Side-chain swaps in a minibinder against a Hypocreomycetidae short chain dehydrogenase

The starting design is a helical minibinder of 93 residues that lays its second helix across a short chain dehydrogenase from Hypocreomycetidae. All structures and outcomes described here are computed predictions, and none comes from an experiment.

Target sequence: MDYYAGKTILVTGAAHGIGKALATEYAKAGARVVLADVQREPQDAVAEALRRDGFDARSYYCDVGSDDSVRDLAAAVRADVGAVDVLHNNAVLIRSGGILDLDMASLQLQMNVNICGYLRVIKAFLPGMIERGGGGHIVNTASPNGNVPAPIVADNLLPYCLCKAAAISMSQCMAASLAPHGIAVSVVFPDITYTDTVESLSGSSSDAFHQGFRGFLKENGESAEVVAKKIVDGVRTREFFVNTAPGYEEALVTWAQSRMDPMRDYLGEAMAKHKR

Starting binder sequence: ISVEKFLKNTKRYIKEAQDAIPIDDPEQDKVTVVVLMLALHYLDQWLRHLLNLELDDEDDKKRKKKNIKTIKESMPIVMDLIEIHTNKVRAAQ

On binder helix 2, V34 and L38 meet a hydrophobic patch formed by target I152, F209, F213 and F216, while later turns reach target P246, E250 and T254. Binder helix 1 lies alongside, against target F216, E219 and N220. Each variant is compared with the baseline, the best design up to that point.

1. The first variant swaps E to D at position 83, a helix 3 site with no stable target contact. The prediction is essentially unchanged, and E83 stays. The shorter acid also makes no lasting contact, which probably explains the indifference.

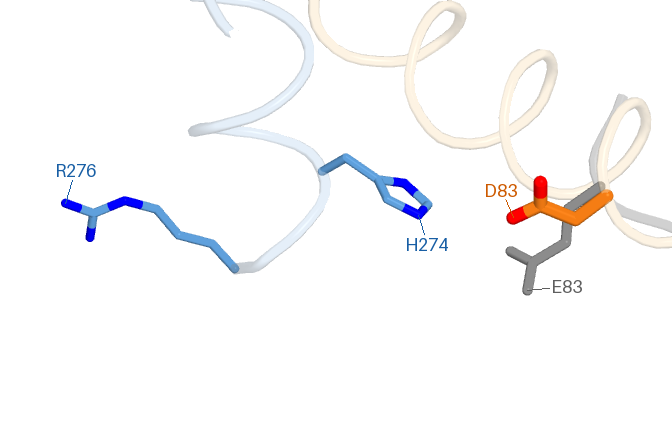
E to D at position 83 with target H274 and R276, showing the old side chain in gray, the new one in orange and target residues in blue. Each close-up shows one of several predicted models, with close polar atoms joined by dashes; the text counts only contacts that most of the models share.

2. N to H at position 52 changes a residue late in helix 2 that rests against target E250. The variant comes out level with the baseline and is not kept. Histidine touches the same glutamate, so its ring appears to add nothing.

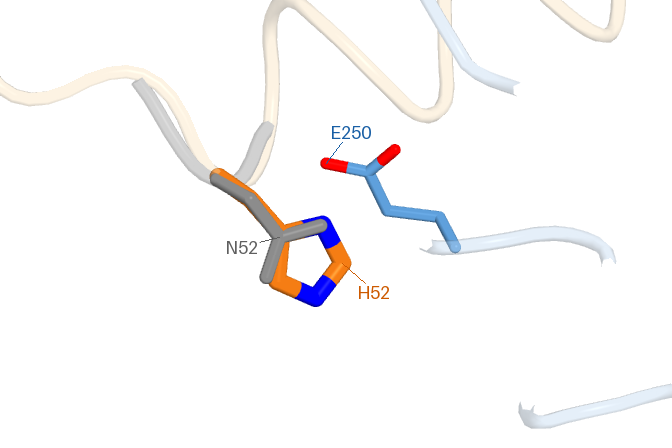
N to H at binder position 52, with target E250.

3. N to K at position 52 replaces the same asparagine beside target E250. The calculation has no clear preference, and N52 remains. Lysine lies against E250 without forming a salt bridge, suggesting that an opposite charge nearby is not enough on its own.

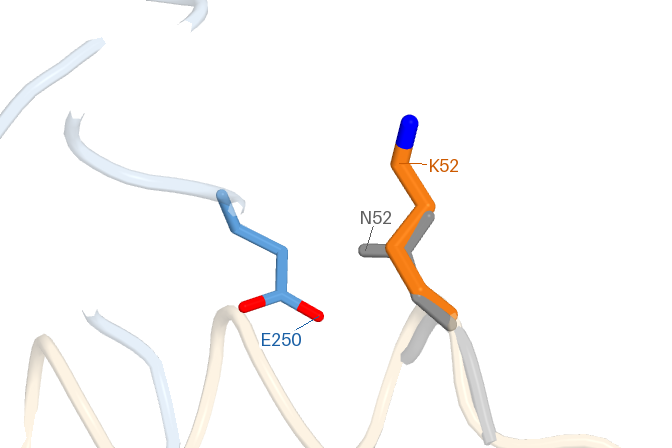
N to K at binder position 52, with target E250.

4. In the middle of helix 2, H to I at position 41 alters the residue lying on target A150. This swap is expected to hurt, so H41 stays. Isoleucine touches target A150 and P151, but binder N9 and T10 lose their hydrogen bonds to target E219 and N220, and binder Q45 leaves target G247. A branched side chain against this loop may shift how the binder sits.

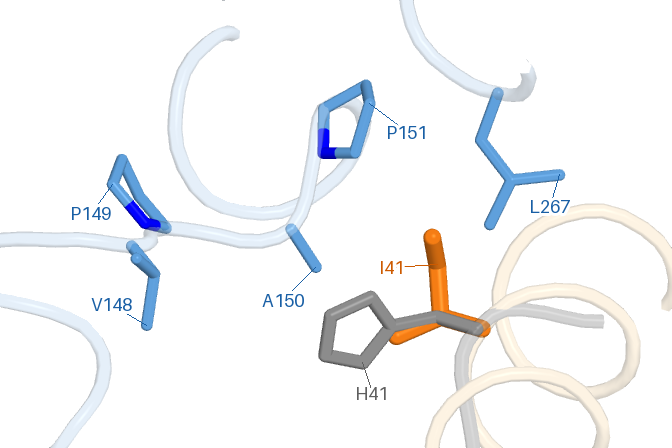
H to I at binder position 41, with target V148, P149, A150, P151 and L267.

5. E to A at position 27 trims a residue early in helix 2 that touches target A208 and hydrogen bonds to its backbone. The predicted result is about the same, and E27 is retained. Alanine makes no stable contact, but binder K30 now meets A208 and may compensate.

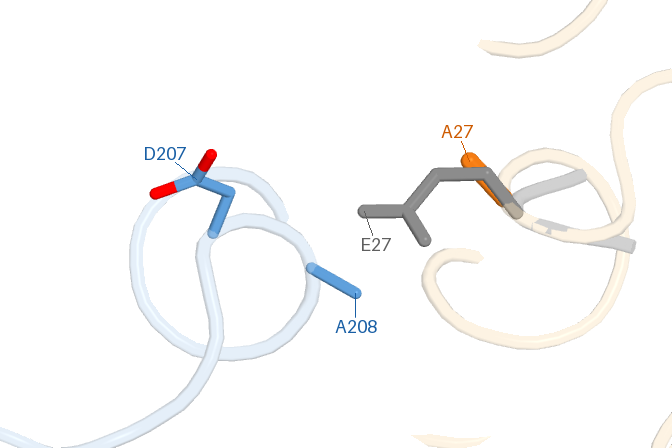
E to A at binder position 27, with target D207 and A208.

6. M to E at position 37 puts an acid on helix 2 where methionine leans on target I152. The variant comes out ahead in the prediction and becomes the baseline. Glutamate still touches I152, while contacts rearrange elsewhere. Binder I1 reaches target N220 and E222, N9 replaces T10 in hydrogen bonding to N220, and binder Y13 releases target Q211 and G215. The charge may suit surroundings that include target K275, but no salt bridge appears, and the local contacts do not explain the gain.

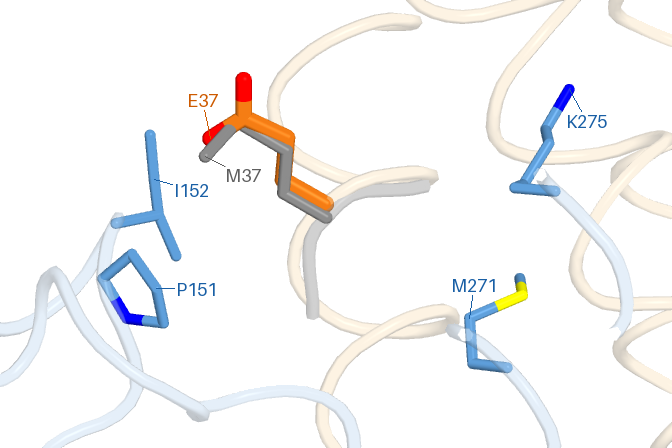
M to E at binder position 37, with target P151, I152, M271 and K275.

7. E to D at position 27 shortens the acid that hydrogen bonds to the backbone of target A208. The calculation disfavors it, and the baseline stands. Aspartate only grazes A208. Binder I1 loses its contacts and N9 its bond to target N220, while binder Y13 returns to target Q211 and G215. Since alanine is tolerated here, the missing A208 bond is an insufficient explanation. Holding a charge near the target without a good partner may be the cost.

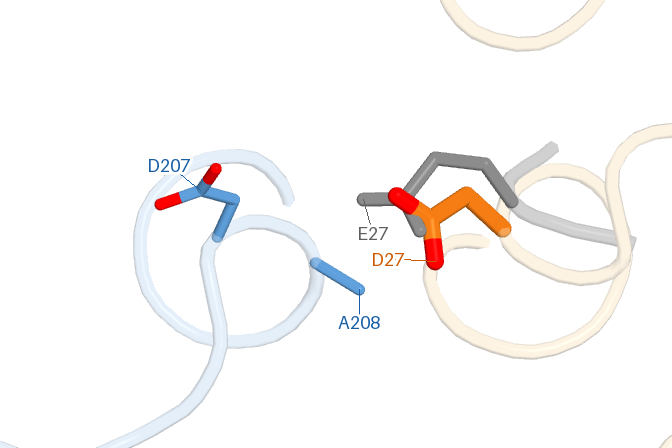
E to D at binder position 27, with target D207 and A208.

8. On helix 3, M to I at position 79 changes a residue that contacts target M271 in the current baseline. This variant falls behind in the prediction and is dropped. Isoleucine loses M271 and only brushes target H274, probably because its shorter, branched side chain lacks the reach of methionine.

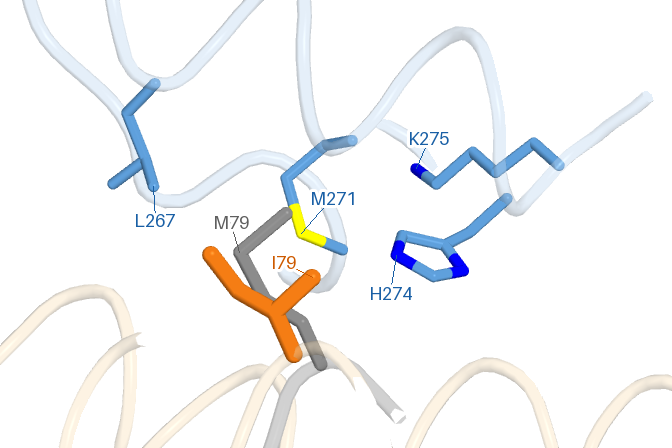
M to I at binder position 79, with target L267, M271, H274 and K275.

9. E to Q at position 37 removes the charge from the residue against target I152 while nearly preserving its shape. The swap is expected to hurt, and E37 is kept. Glutamine still meets I152, but binder W46 loses target P246 and binder R48 loses target A251. With both methionine and glutamine trailing glutamate, the negative charge seems to be what matters here.

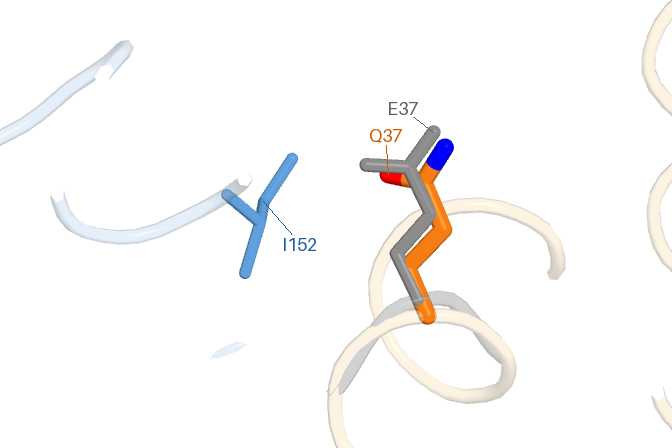
E to Q at binder position 37, with target I152.

10. L to Y at position 38 enlarges the helix 2 residue seated among target I152, F213 and F216. It is strongly disfavored by the calculation, so L38 stays. Tyrosine keeps those neighbors and adds target A150, V153 and L217, while binder I1, N9 and Y13 shift as in variant 7. The ring probably crowds this hydrophobic site, and its hydroxyl may be buried without a partner. Touching more of the target need not mean fitting it better.

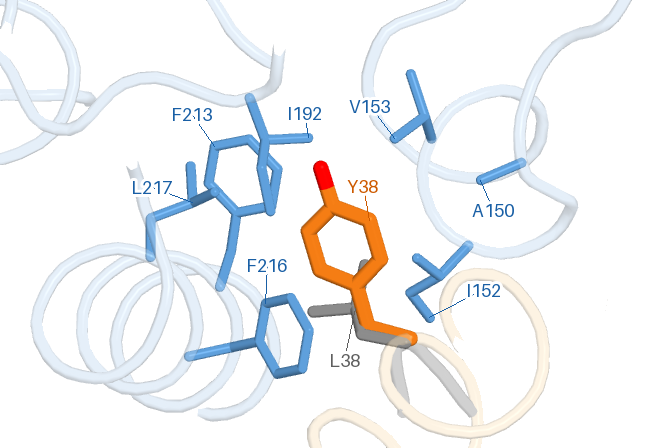
L to Y at binder position 38, with target A150, I152, V153, I192, F213, F216 and L217.

11. M to W at position 79 places a large aromatic ring where methionine touches target M271. The variant comes out behind in the prediction, leaving M79 in place. Tryptophan spans target L267, M271 and H274, but binder I1 detaches and helix 1 returns toward its starting hydrogen bonds. Taken with the isoleucine result, this suggests that the site prefers a slender, flexible side chain.

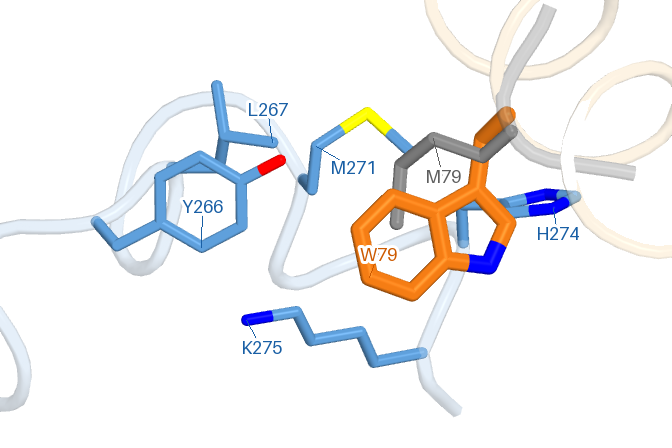
M to W at binder position 79, with target Y266, L267, M271, H274 and K275.

12. Y to R at position 42 replaces a helix 2 aromatic that lies against target I192 and F216. The calculation favors this swap, and it joins E37 in the baseline. Arginine gives up F216, keeps I192, reaches target P246 and forms a salt bridge with target D191. The likely benefit is that its hydrocarbon stem preserves nonpolar contact while its charged tip pairs with the acid.

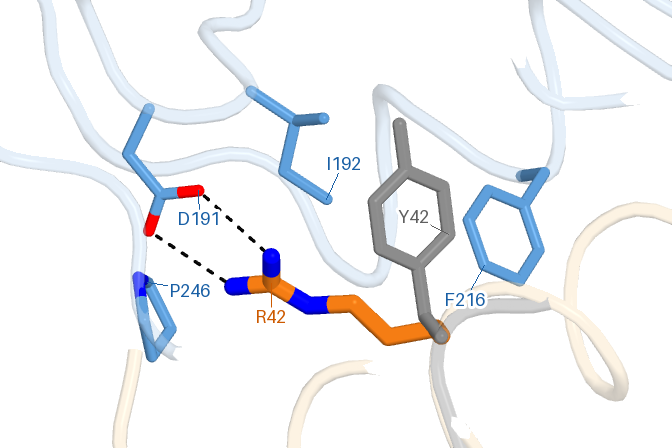
Y to R at binder position 42, with target D191, I192, F216 and P246.

13. V to E at position 31 adds a charge early in helix 2, where valine meets target A208 and Q211. The prediction hardly moves, and V31 remains. Glutamate retains both neighbors and adds target G212, while binder K30 slips off A208. The gain and loss may cancel.

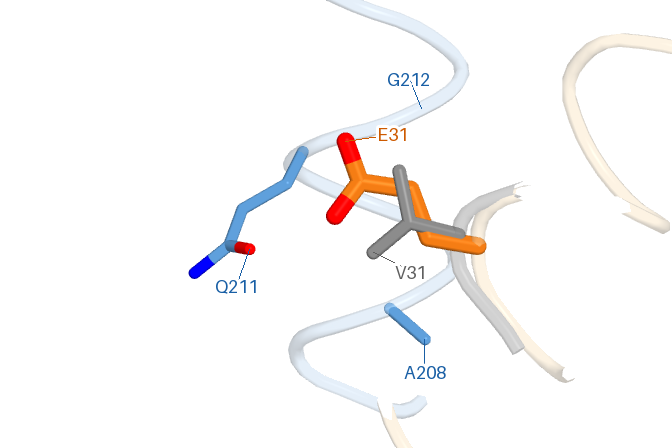
V to E at binder position 31, with target A208, Q211 and G212.

14. D to K at position 80 reverses the charge of a helix 3 residue in only glancing contact with target H274. The swap is expected to make little difference and is not carried forward. Lysine finds no lasting partner, which may be why its charge matters little. Elsewhere, binder R48 gains a salt bridge with target D265 and binder D44 loses target L267.

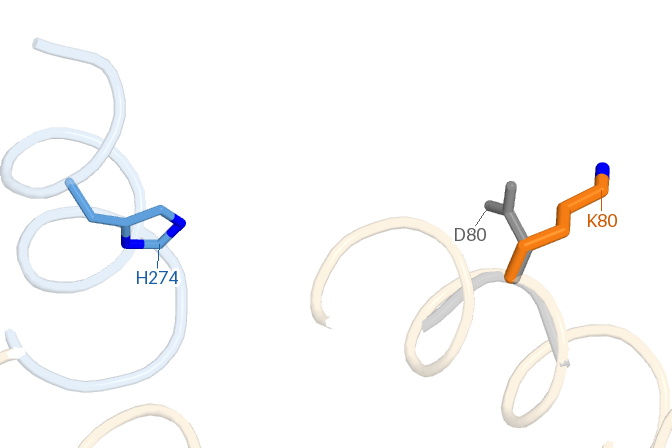
D to K at binder position 80, with target H274.

The best design overall is variant 12, which carries M to E at position 37 and Y to R at position 42. It comes out far ahead of the starting design in the prediction, and its interface is modelled with confidence.

Final binder sequence: ISVEKFLKNTKRYIKEAQDAIPIDDPEQDKVTVVVLELALHRLDQWLRHLLNLELDDEDDKKRKKKNIKTIKESMPIVMDLIEIHTNKVRAAQ

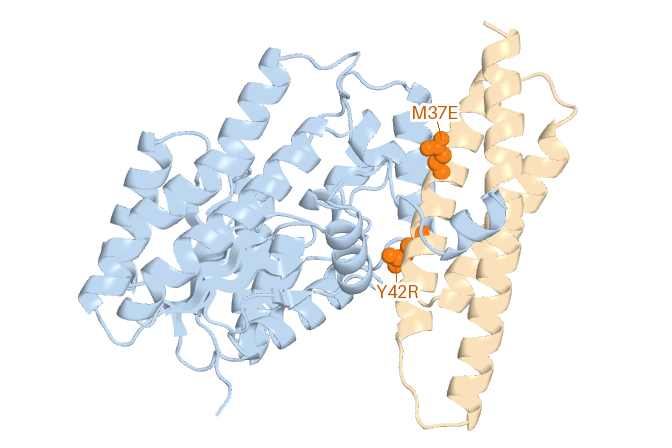
The final complex, with the target in pale blue, the binder in pale orange and the side chains that differ from the start as orange spheres.

Against this target, the predictions favor an interface carried by helix 2, with a compact hydrophobic center and specifically placed charges. Binder V34 and L38 cover the patch around target I152 and its neighboring phenylalanines. Beside them, the preferred residues are glutamate at 37, histidine rather than isoleucine at 41, and arginine at 42 to pair with target D191. Helix 3 contributes a flexible methionine at 79 against target M271 and H274. Binder I1, F6, N9, R12 and Y13 engage the target stretch from F216 to E222, although no swap tests them directly.

The calculation argues most strongly against tyrosine at binder position 38. It also disfavors the neutral side chains tried at 37, branching or bulk at 79, and a shortened acid at 27, where glutamate or alanine serves. The swaps tried at 31, 52, 80 and 83 are tolerated but bring no predicted gain.